# Substitutions in a minibinder against protease synthase and sporulation protein PAI 2

The starting design is a 63-residue minibinder that lays three helices against a largely helical patch of protease synthase and sporulation protein PAI 2, from Alcaligenaceae. Every structure and effect described here is computed, not measured.

Target: MYIPEAFKEVRTEEIERIIREFPLACLVANTSEGLIAAHLPLILKGDEYLIGHIAKDNNMSSLIERDQEVMCIFRGDDAYVSAKDYPQKDAKNKKVPTWNYQAIHVYGTIRFYNDKRSRLAATGFLTKQIERDVHGEEAWRMADAPLDYIMEQIEEITAFDVTITKVLAKSKIGQNDTKDEFITVIENLEKREEDGMAQTMRKWLGDVGQEK

Starting design: MNFTFVALLLASRRFSSVEEYEAALKEEVRDVFGDSEEYAELLERPIRENPEEFRRFAERRLR

Folding the sequences together gives this model.
């Protein structure tokens, strides 16, 4: 991924936020059948592992060799930024449209696990994190269902982890614009109900932009 | 006995003793699955039934 210095995301909290709030990743691997991709949720454990699962009949586990390198792509917020979203100072508009976006490429080595307890663990992490993010203290837990039912459901999956080796993170959100331009874009994105990107830009302004 | 599931549950964590490793497993099981005796039995019984095998597994993973 091309990352100009101005757009390099170095805020560890922001990287973790994107992975947690946008856990549906694109996992890419180079195989003997060419490039393959899978779309699946991944849970970050500490700073070392991504944890996931696939359907038992998904041939990804046969195409990807044990300990092979994979790339996991996470997409954060994005929004189109119109030239009209900038300050309109005169008749000669000196800004061009662009896409604001965030993307994280996580590289690592993948391992698959077929024992029932590993399958239970992988699904447990996913359920706990996502259900808590959606419902807070009222979150559904796997223990709310009969154990025998859960054990039957996990017969159809294979668990995996990815041991993280490299992280590339990009936030292209207008950080190199003037403060007036940055704030005006935020306000116009809010007016157009692009609230995700607008909030992402406001967070950056609070974390980093105050030093400008 | 395959204790790989323990490594998955405790991924990214480091311990100085087998006792800390086992205690952390019990805590993680409760954190992920709640105060369910069924889940505790399912996930902890292999350790209780294979204590020396678990000790060797855990010792290779201490820091």
């Amino acid at each position: 991924m091309y990352i100009p210095e101005a757009f390099k995301e170095v805020r560890t909290e922001e990287i973790e936020r994107i992975i947690r709030e946008f856990p549906l990743a694109c996992l890419v691997a180079n195989t003997s059948e060419g490039l393959i991709a899978a779309h699946l949720p991944l849970i970050l454990k500490g700073d070392e592992y991504l944890i996931g699962h696939i359907a038992k009949d998904n041939n990804m586990s046969s195409l990807i060799e044990r300990d092979q390198e994979v790339m996991c792509i996470f997409r954060g917020d994005d929004a189109y930024v119109s030239a009209k979203d900038y300050p309109q100072k005169d008749a000669k508009n000196k800004k061009v449209p662009t896409w604001n976006y965030q993307a994280i490429h996580v590289y690592g080595t993948i391992r698959f696990y077929n024992d029932k307890r590993s399958r239970l663990a992988a699904t447990g992490f996913l359920t706990k994190q996502i259900e808590r993010d959606v419902h807070g203290e009222e979150a559904w837990r796997m223990a709310d269902a009969p154990l025998d039912y859960i054990m039957e459901q996990i017969e159809e999956i294979t668990a995996f982890d990815v041991t993280i080796t490299k992280v590339l993170a990009k936030s292209k959100i207008g950080q190199n614009d003037t403060k007036d331009e940055f704030i005006t874009v935020i306000e116009n994105l809010e007016k157009r109900e692009e609230d995700g990107m607008a909030q992402t830009m406001r967070k950056w302004l609070g974390d980093v932009g105050q030093e400008k | 006995m395959n204790f790989t599931f323990v490594a998955l549950l405790l991924a990214s964590r480091r311990f100085s003793s087998v006792e800390e490793y086992e205690a952390a497993l019990k805590e993680e099981v409760r954190d992920v699955f709640g105060d369910s005796e069924e889940y505790a039995e399912l996930l902890e019984r292999p350790i209780r039934e294979n204590p020396e095998e678990f000790r060797r597994f855990a010792e290779r993973r201490l820091r």

The binder's first helix sets Phe5, Leu8 and Leu9 along the target helix bearing Arg117, Ser118, Ala121 and Phe125. Its second brings Val32 and Phe33 against target Gly124. Its third reaches target Leu147 with Tyr39 and Leu42, and target Arg117 with Leu43. Each variant is compared with the reference, the best design so far.

1. What happens with Phe5Glu? The variant is a much poorer predicted binder. The phenylalanine rests on target Arg117 and Ser118. Glutamate forms a salt bridge with that arginine, but also sits near the negative charge of target Asp115, and several contacts elsewhere disappear. The salt bridge apparently cannot make up for lost packing and charge repulsion.

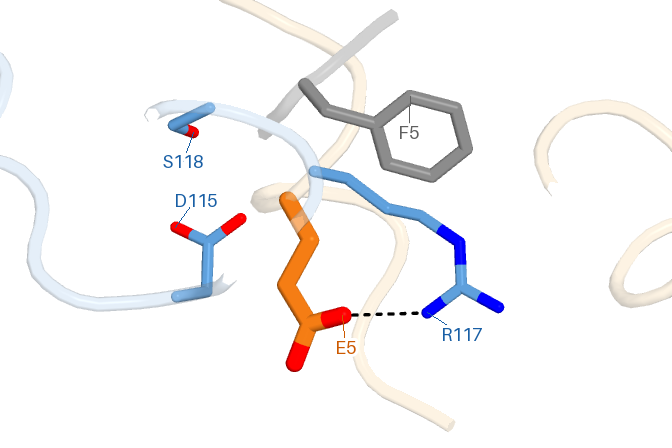
Phe5Glu beside target Asp115, Arg117 and Ser118, with the old side chain in gray, the new one in orange and target residues in blue. Only one of the repeated predictions is pictured each time, with dashes for its possible hydrogen bonds; a bond that most other predictions lack is treated as absent in the text.

2. How does Leu8Phe + Ser36Asn fare? Predicted binding is about the same, so the starting design remains the reference. The ring at position 8 keeps leucine's contacts with target Ser118 and Asp161 and adds Ile51, Tyr113, Ala122 and Phe160. In a binder loop, Asn36 hydrogen-bonds to the backbone of target Ala143. However, binder Leu9 and Val32 both lose touch with target Phe125, which may offset the gains.

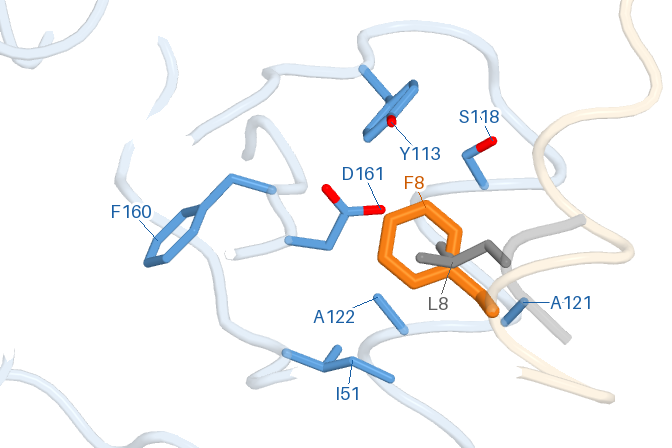
Leu8Phe among target Ile51, Tyr113, Ser118, Ala122, Phe160 and Asp161.

3. What does Leu42Phe do? Its predicted effect is positive, and this variant becomes the reference. Like leucine, the ring touches target Leu147 and Met151, and the backbone hydrogen bond to target Arg117 survives. It also lies against target Lys116, Arg117 and Leu120. The larger hydrophobic side chain probably fills the space between these helical stretches more completely.

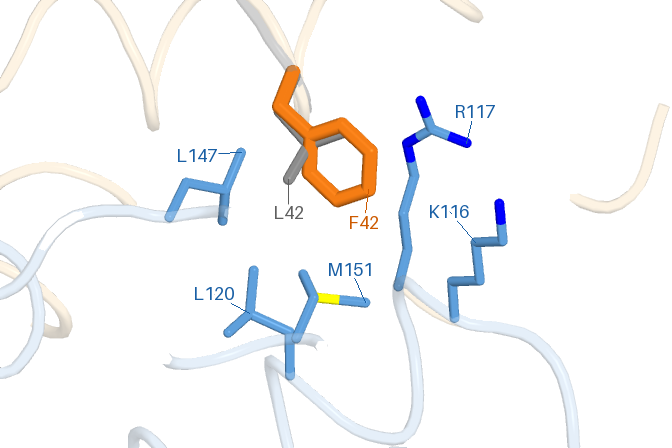
Leu42Phe with target Lys116, Arg117, Leu120, Leu147 and Met151.

4. And Leu9Phe, in the first helix? Predicted binding is stronger, and the substitution is carried forward. Both side chains contact target Ala121 and Phe125, but Phe9 adds a backbone hydrogen bond to target Lys45. An aromatic ring plausibly suits this nonpolar spot, while the new bond may reflect a small shift in how the helix sits.

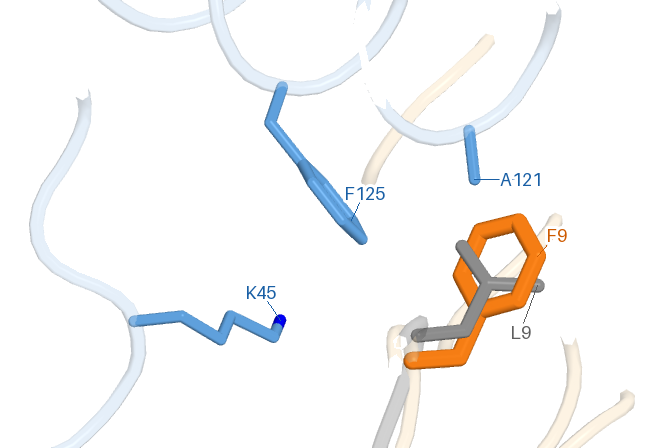
Leu9Phe next to target Lys45, Ala121 and Phe125.

5. What is the effect of Tyr39Leu? This variant is expected to be a much weaker binder. Tyrosine nestles among target Leu120, Met142, Ala143 and Leu147 and hydrogen-bonds to the target backbone at Met142 and Ala145. Leucine retains much of the packing but no longer reaches Met142 and makes neither bond. The site seems to need tyrosine's combination of a long ring and a polar tip.

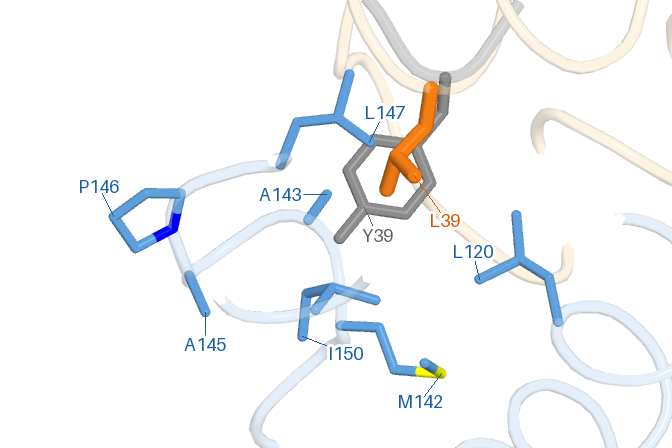
Tyr39Leu among target Leu120, Met142, Ala143, Ala145 and Leu147.

6. How does Glu28Pro + Leu43Gly compare? The pair is computed to be highly unfavorable. Binder position 28 loses its salt bridge to target Lys45, and position 43 loses its hold on target Arg117 and Leu120. Proline and glycine also tend to destabilize helices, and both land in one here. Either substitution could account for the drop.

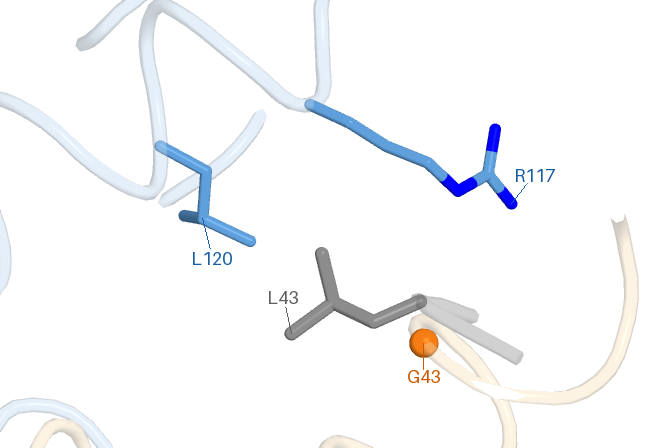
Leu43Gly beside target Arg117 and Leu120.

7. What comes of Phe33Trp? Predicted binding is weaker. Tryptophan still touches target Leu120 and Met142 and adds packing with Ala121 and Ala143, but it gives up the contact with target Gly124 and a backbone-to-backbone hydrogen bond with Ala143. Glycine leaves a shallow hollow on a helix, which the smaller ring may fit better.

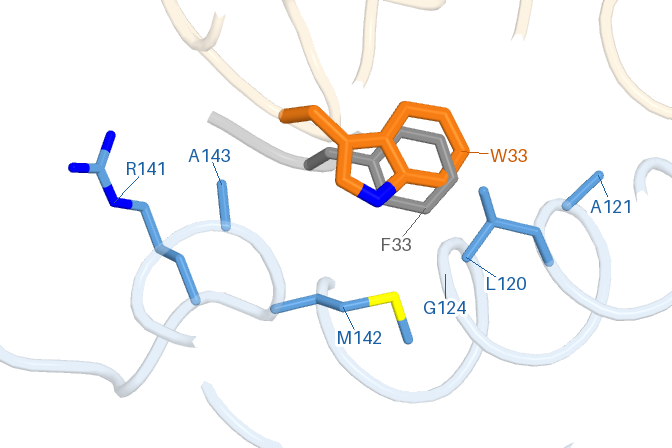
Phe33Trp with target Leu120, Ala121, Gly124, Met142 and Ala143.

8. What about Glu38Ser + Phe42Ala, both in the third helix? The result is a poorer predicted binder. Serine still touches target Leu147 but lacks glutamate's hydrogen bond to its backbone. Alanine keeps only the backbone hydrogen bond to target Arg117, with none of the ring's packing. Both losses could matter, and this variant does not separate them.

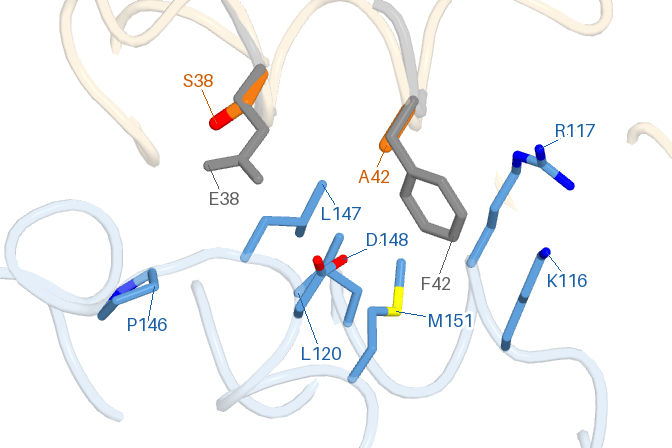
Glu38Ser + Phe42Ala near target Lys116, Arg117, Leu120, Leu147 and Met151.

9. How does Phe42Thr do on its own? The predicted effect is negative. Like alanine, threonine preserves the backbone hydrogen bond but loses the packing against target Lys116, Arg117, Leu120, Leu147 and Met151. Together with the comparison to leucine, this suggests that position 42 rewards hydrophobic bulk.

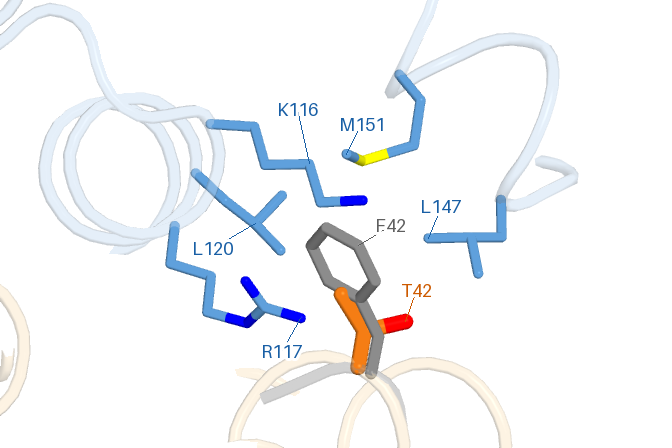
Phe42Thr with target Lys116, Arg117, Leu120, Leu147 and Met151.

10. What follows from Val32Pro? Predicted binding is far weaker. Valine sits against target Gly124 and Phe125 and makes a backbone hydrogen bond to target Arg141. The proline variant cannot be placed reliably on the target, so its contacts are unknown. Proline lacks the amide hydrogen that helices rely on, and it may distort the binder's second helix.

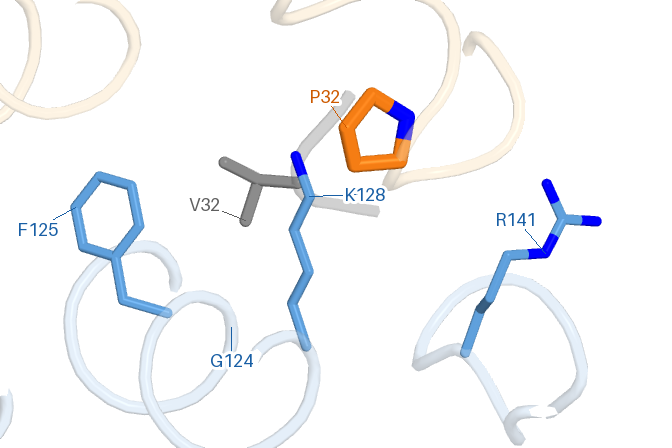
Val32Pro with target Gly124, Phe125, Lys128 and Arg141.

11. Where does Leu43Asp leave the design? It is expected to be a much weaker binder. Leucine leans on target Arg117 and Leu120, whereas aspartate finds no lasting partner, despite the arginine's opposite charge. As with glycine here, binder Glu38 and Tyr39 each lose a hydrogen bond to the target backbone. Leucine's nonpolar packing may therefore help seat the whole third helix.

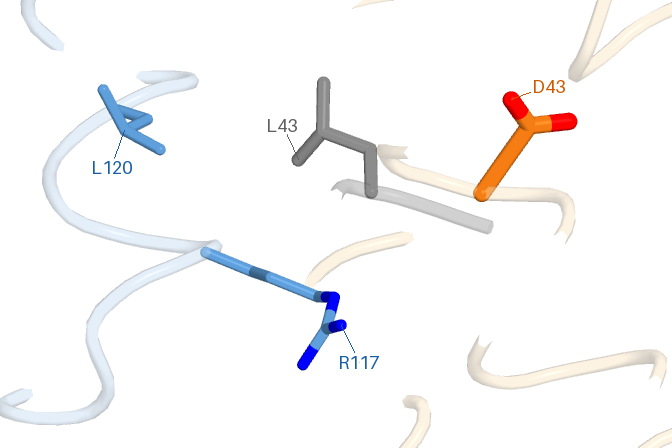
Leu43Asp beside target Arg117 and Leu120.

12. What does Ser12Gly + Leu25Phe bring? The variant is a better predicted binder and becomes the reference. In a binder loop, Ser12 hydrogen-bonds to target Glu48, while glycine only grazes target Tyr49. Position 25, in the second helix, has no stable contact with the target before or after. Binder Leu8 gains a contact with target Tyr113, but the contacts do not clearly explain the result, and neither substitution can be credited alone.

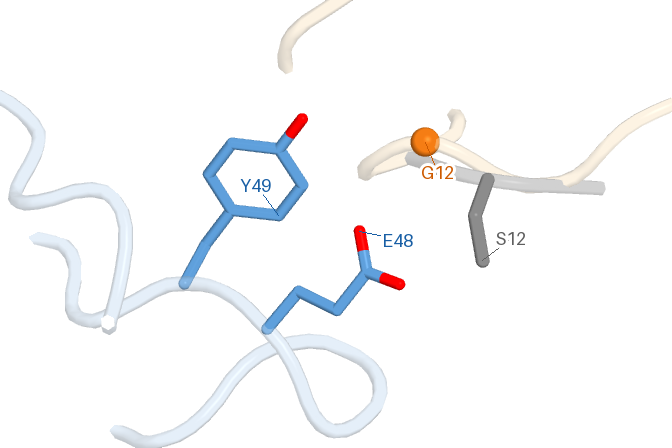
Ser12Gly near target Glu48 and Tyr49.

13. How does Phe5Val turn out? It is computed to be unfavorable. The ring spans target Arg117 and Ser118, but valine reaches only the arginine. This short, branched side chain probably covers too little of the surface.

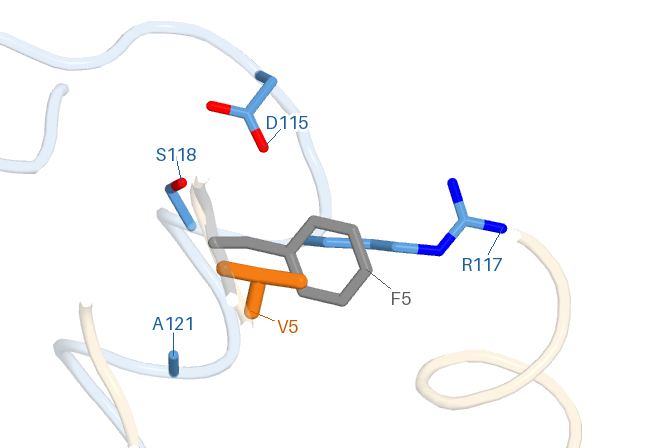
Phe5Val with target Asp115, Arg117, Ser118 and Ala121.

14. And Phe5Leu + Glu38Lys? Predicted binding is weaker. Leucine, like valine, keeps target Arg117 and loses Ser118. Lysine touches target Leu147 without glutamate's hydrogen bond to its backbone. Binder Leu8 also trades target Tyr113 and Ser118 for Tyr49, Ile51 and Phe125, suggesting a shift in the first helix. Either substitution may contribute.

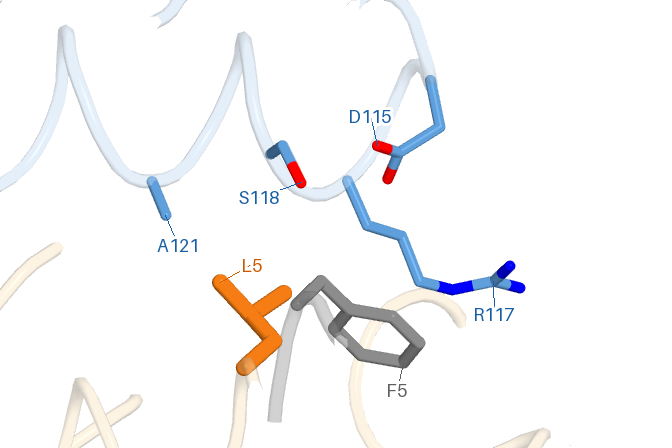
Phe5Leu with target Asp115, Arg117, Ser118 and Ala121.

15. What does Phe5Glu do in the current reference? The predicted effect is again negative, though less severe than in the starting design. Glutamate touches target Arg117, this time without a salt bridge, and loses target Ser118. In both backgrounds it lies close to target Asp115, which supports the idea that an acid is poorly suited here.

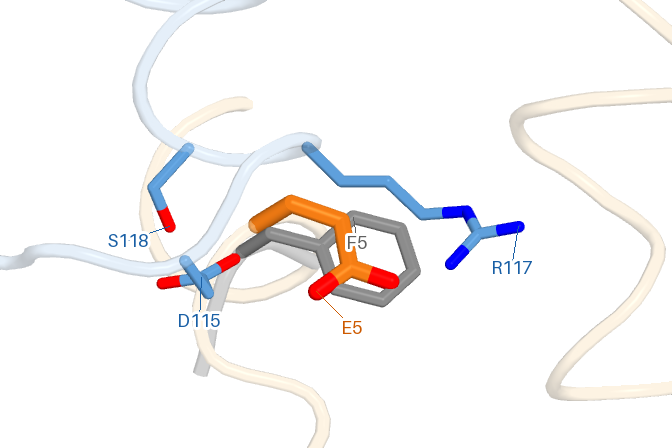
Phe5Glu beside target Asp115, Arg117 and Ser118.

16. How does Leu8Ile + Phe9Ser fare? This is a far poorer predicted binder. Isoleucine holds none of leucine's contacts with target Tyr113, Ser118 and Asp161. Serine loses the ring's contacts with target Ala121 and Phe125 and merely brushes Lys45. Together they seem to strip the first helix of much of its hydrophobic grip, though their separate shares are unknown.

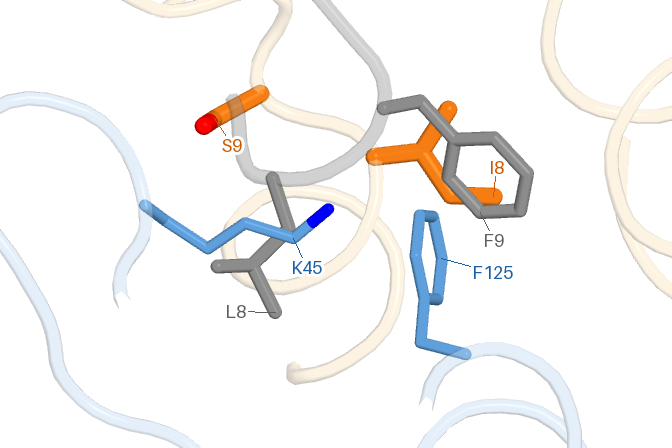
Leu8Ile + Phe9Ser near target Lys45 and Phe125, with the old binder laid onto the new pose.

17. What happens with Phe5Tyr? Predicted binding is essentially unchanged, and the reference keeps phenylalanine. Tyrosine covers target Arg117 and Ser118 just as phenylalanine does, and its hydroxyl adds no hydrogen bond to the target. Across the variants at this position, the aromatic ring appears to be what counts.

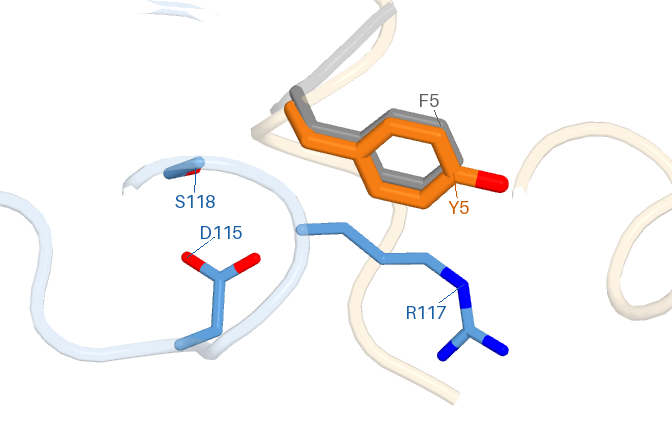
Phe5Tyr beside target Asp115, Arg117 and Ser118.

The best design overall is variant 12, which carries Leu9Phe + Ser12Gly + Leu25Phe + Leu42Phe. It is a far better predicted binder than the starting design, and its interface is modelled with confidence.

Final design: MNFTFVALFLAGRRFSSVEEYEAAFKEEVRDVFGDSEEYAEFLERPIRENPEEFRRFAERRLR

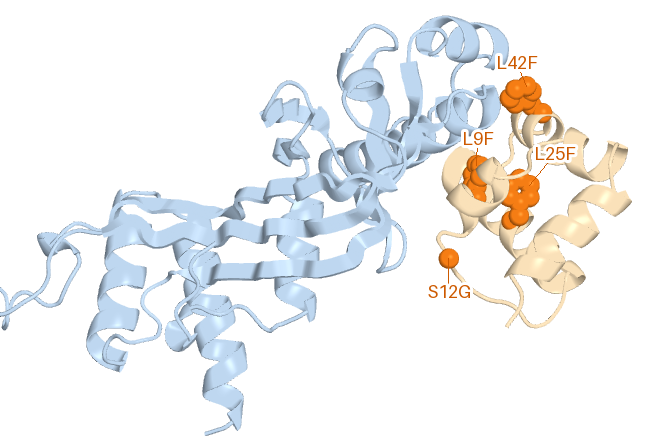
The final complex, with the target in pale blue, the binder in pale orange and the side chains that differ from the start as orange spheres.

Against this target, the predictions favor broad aromatic and hydrophobic coverage of the helix running from target Lys116 to Phe125 and of the neighboring stretch from Met142 to Met151. On the binder, that means phenylalanine or tyrosine at position 5, phenylalanine at 9, 33 and 42, and tyrosine at 39, where it can hydrogen-bond to the target backbone. Binder Leu8, Val32 and Leu43 complete the nonpolar face. Around it, binder Glu28 and Asp31 pair with target Lys45 and Lys128, and binder Glu38 bonds to the backbone of target Leu147, though no variant isolates these contributions.

The predictions disfavor acids at binder positions 5 and 43, even with target Arg117 close by, as well as smaller side chains at 5, 39 and 42 and proline in the second helix. Extra bulk seems to help only where it fits: phenylalanine is favored over leucine at 9 and 42, but also over tryptophan at 33.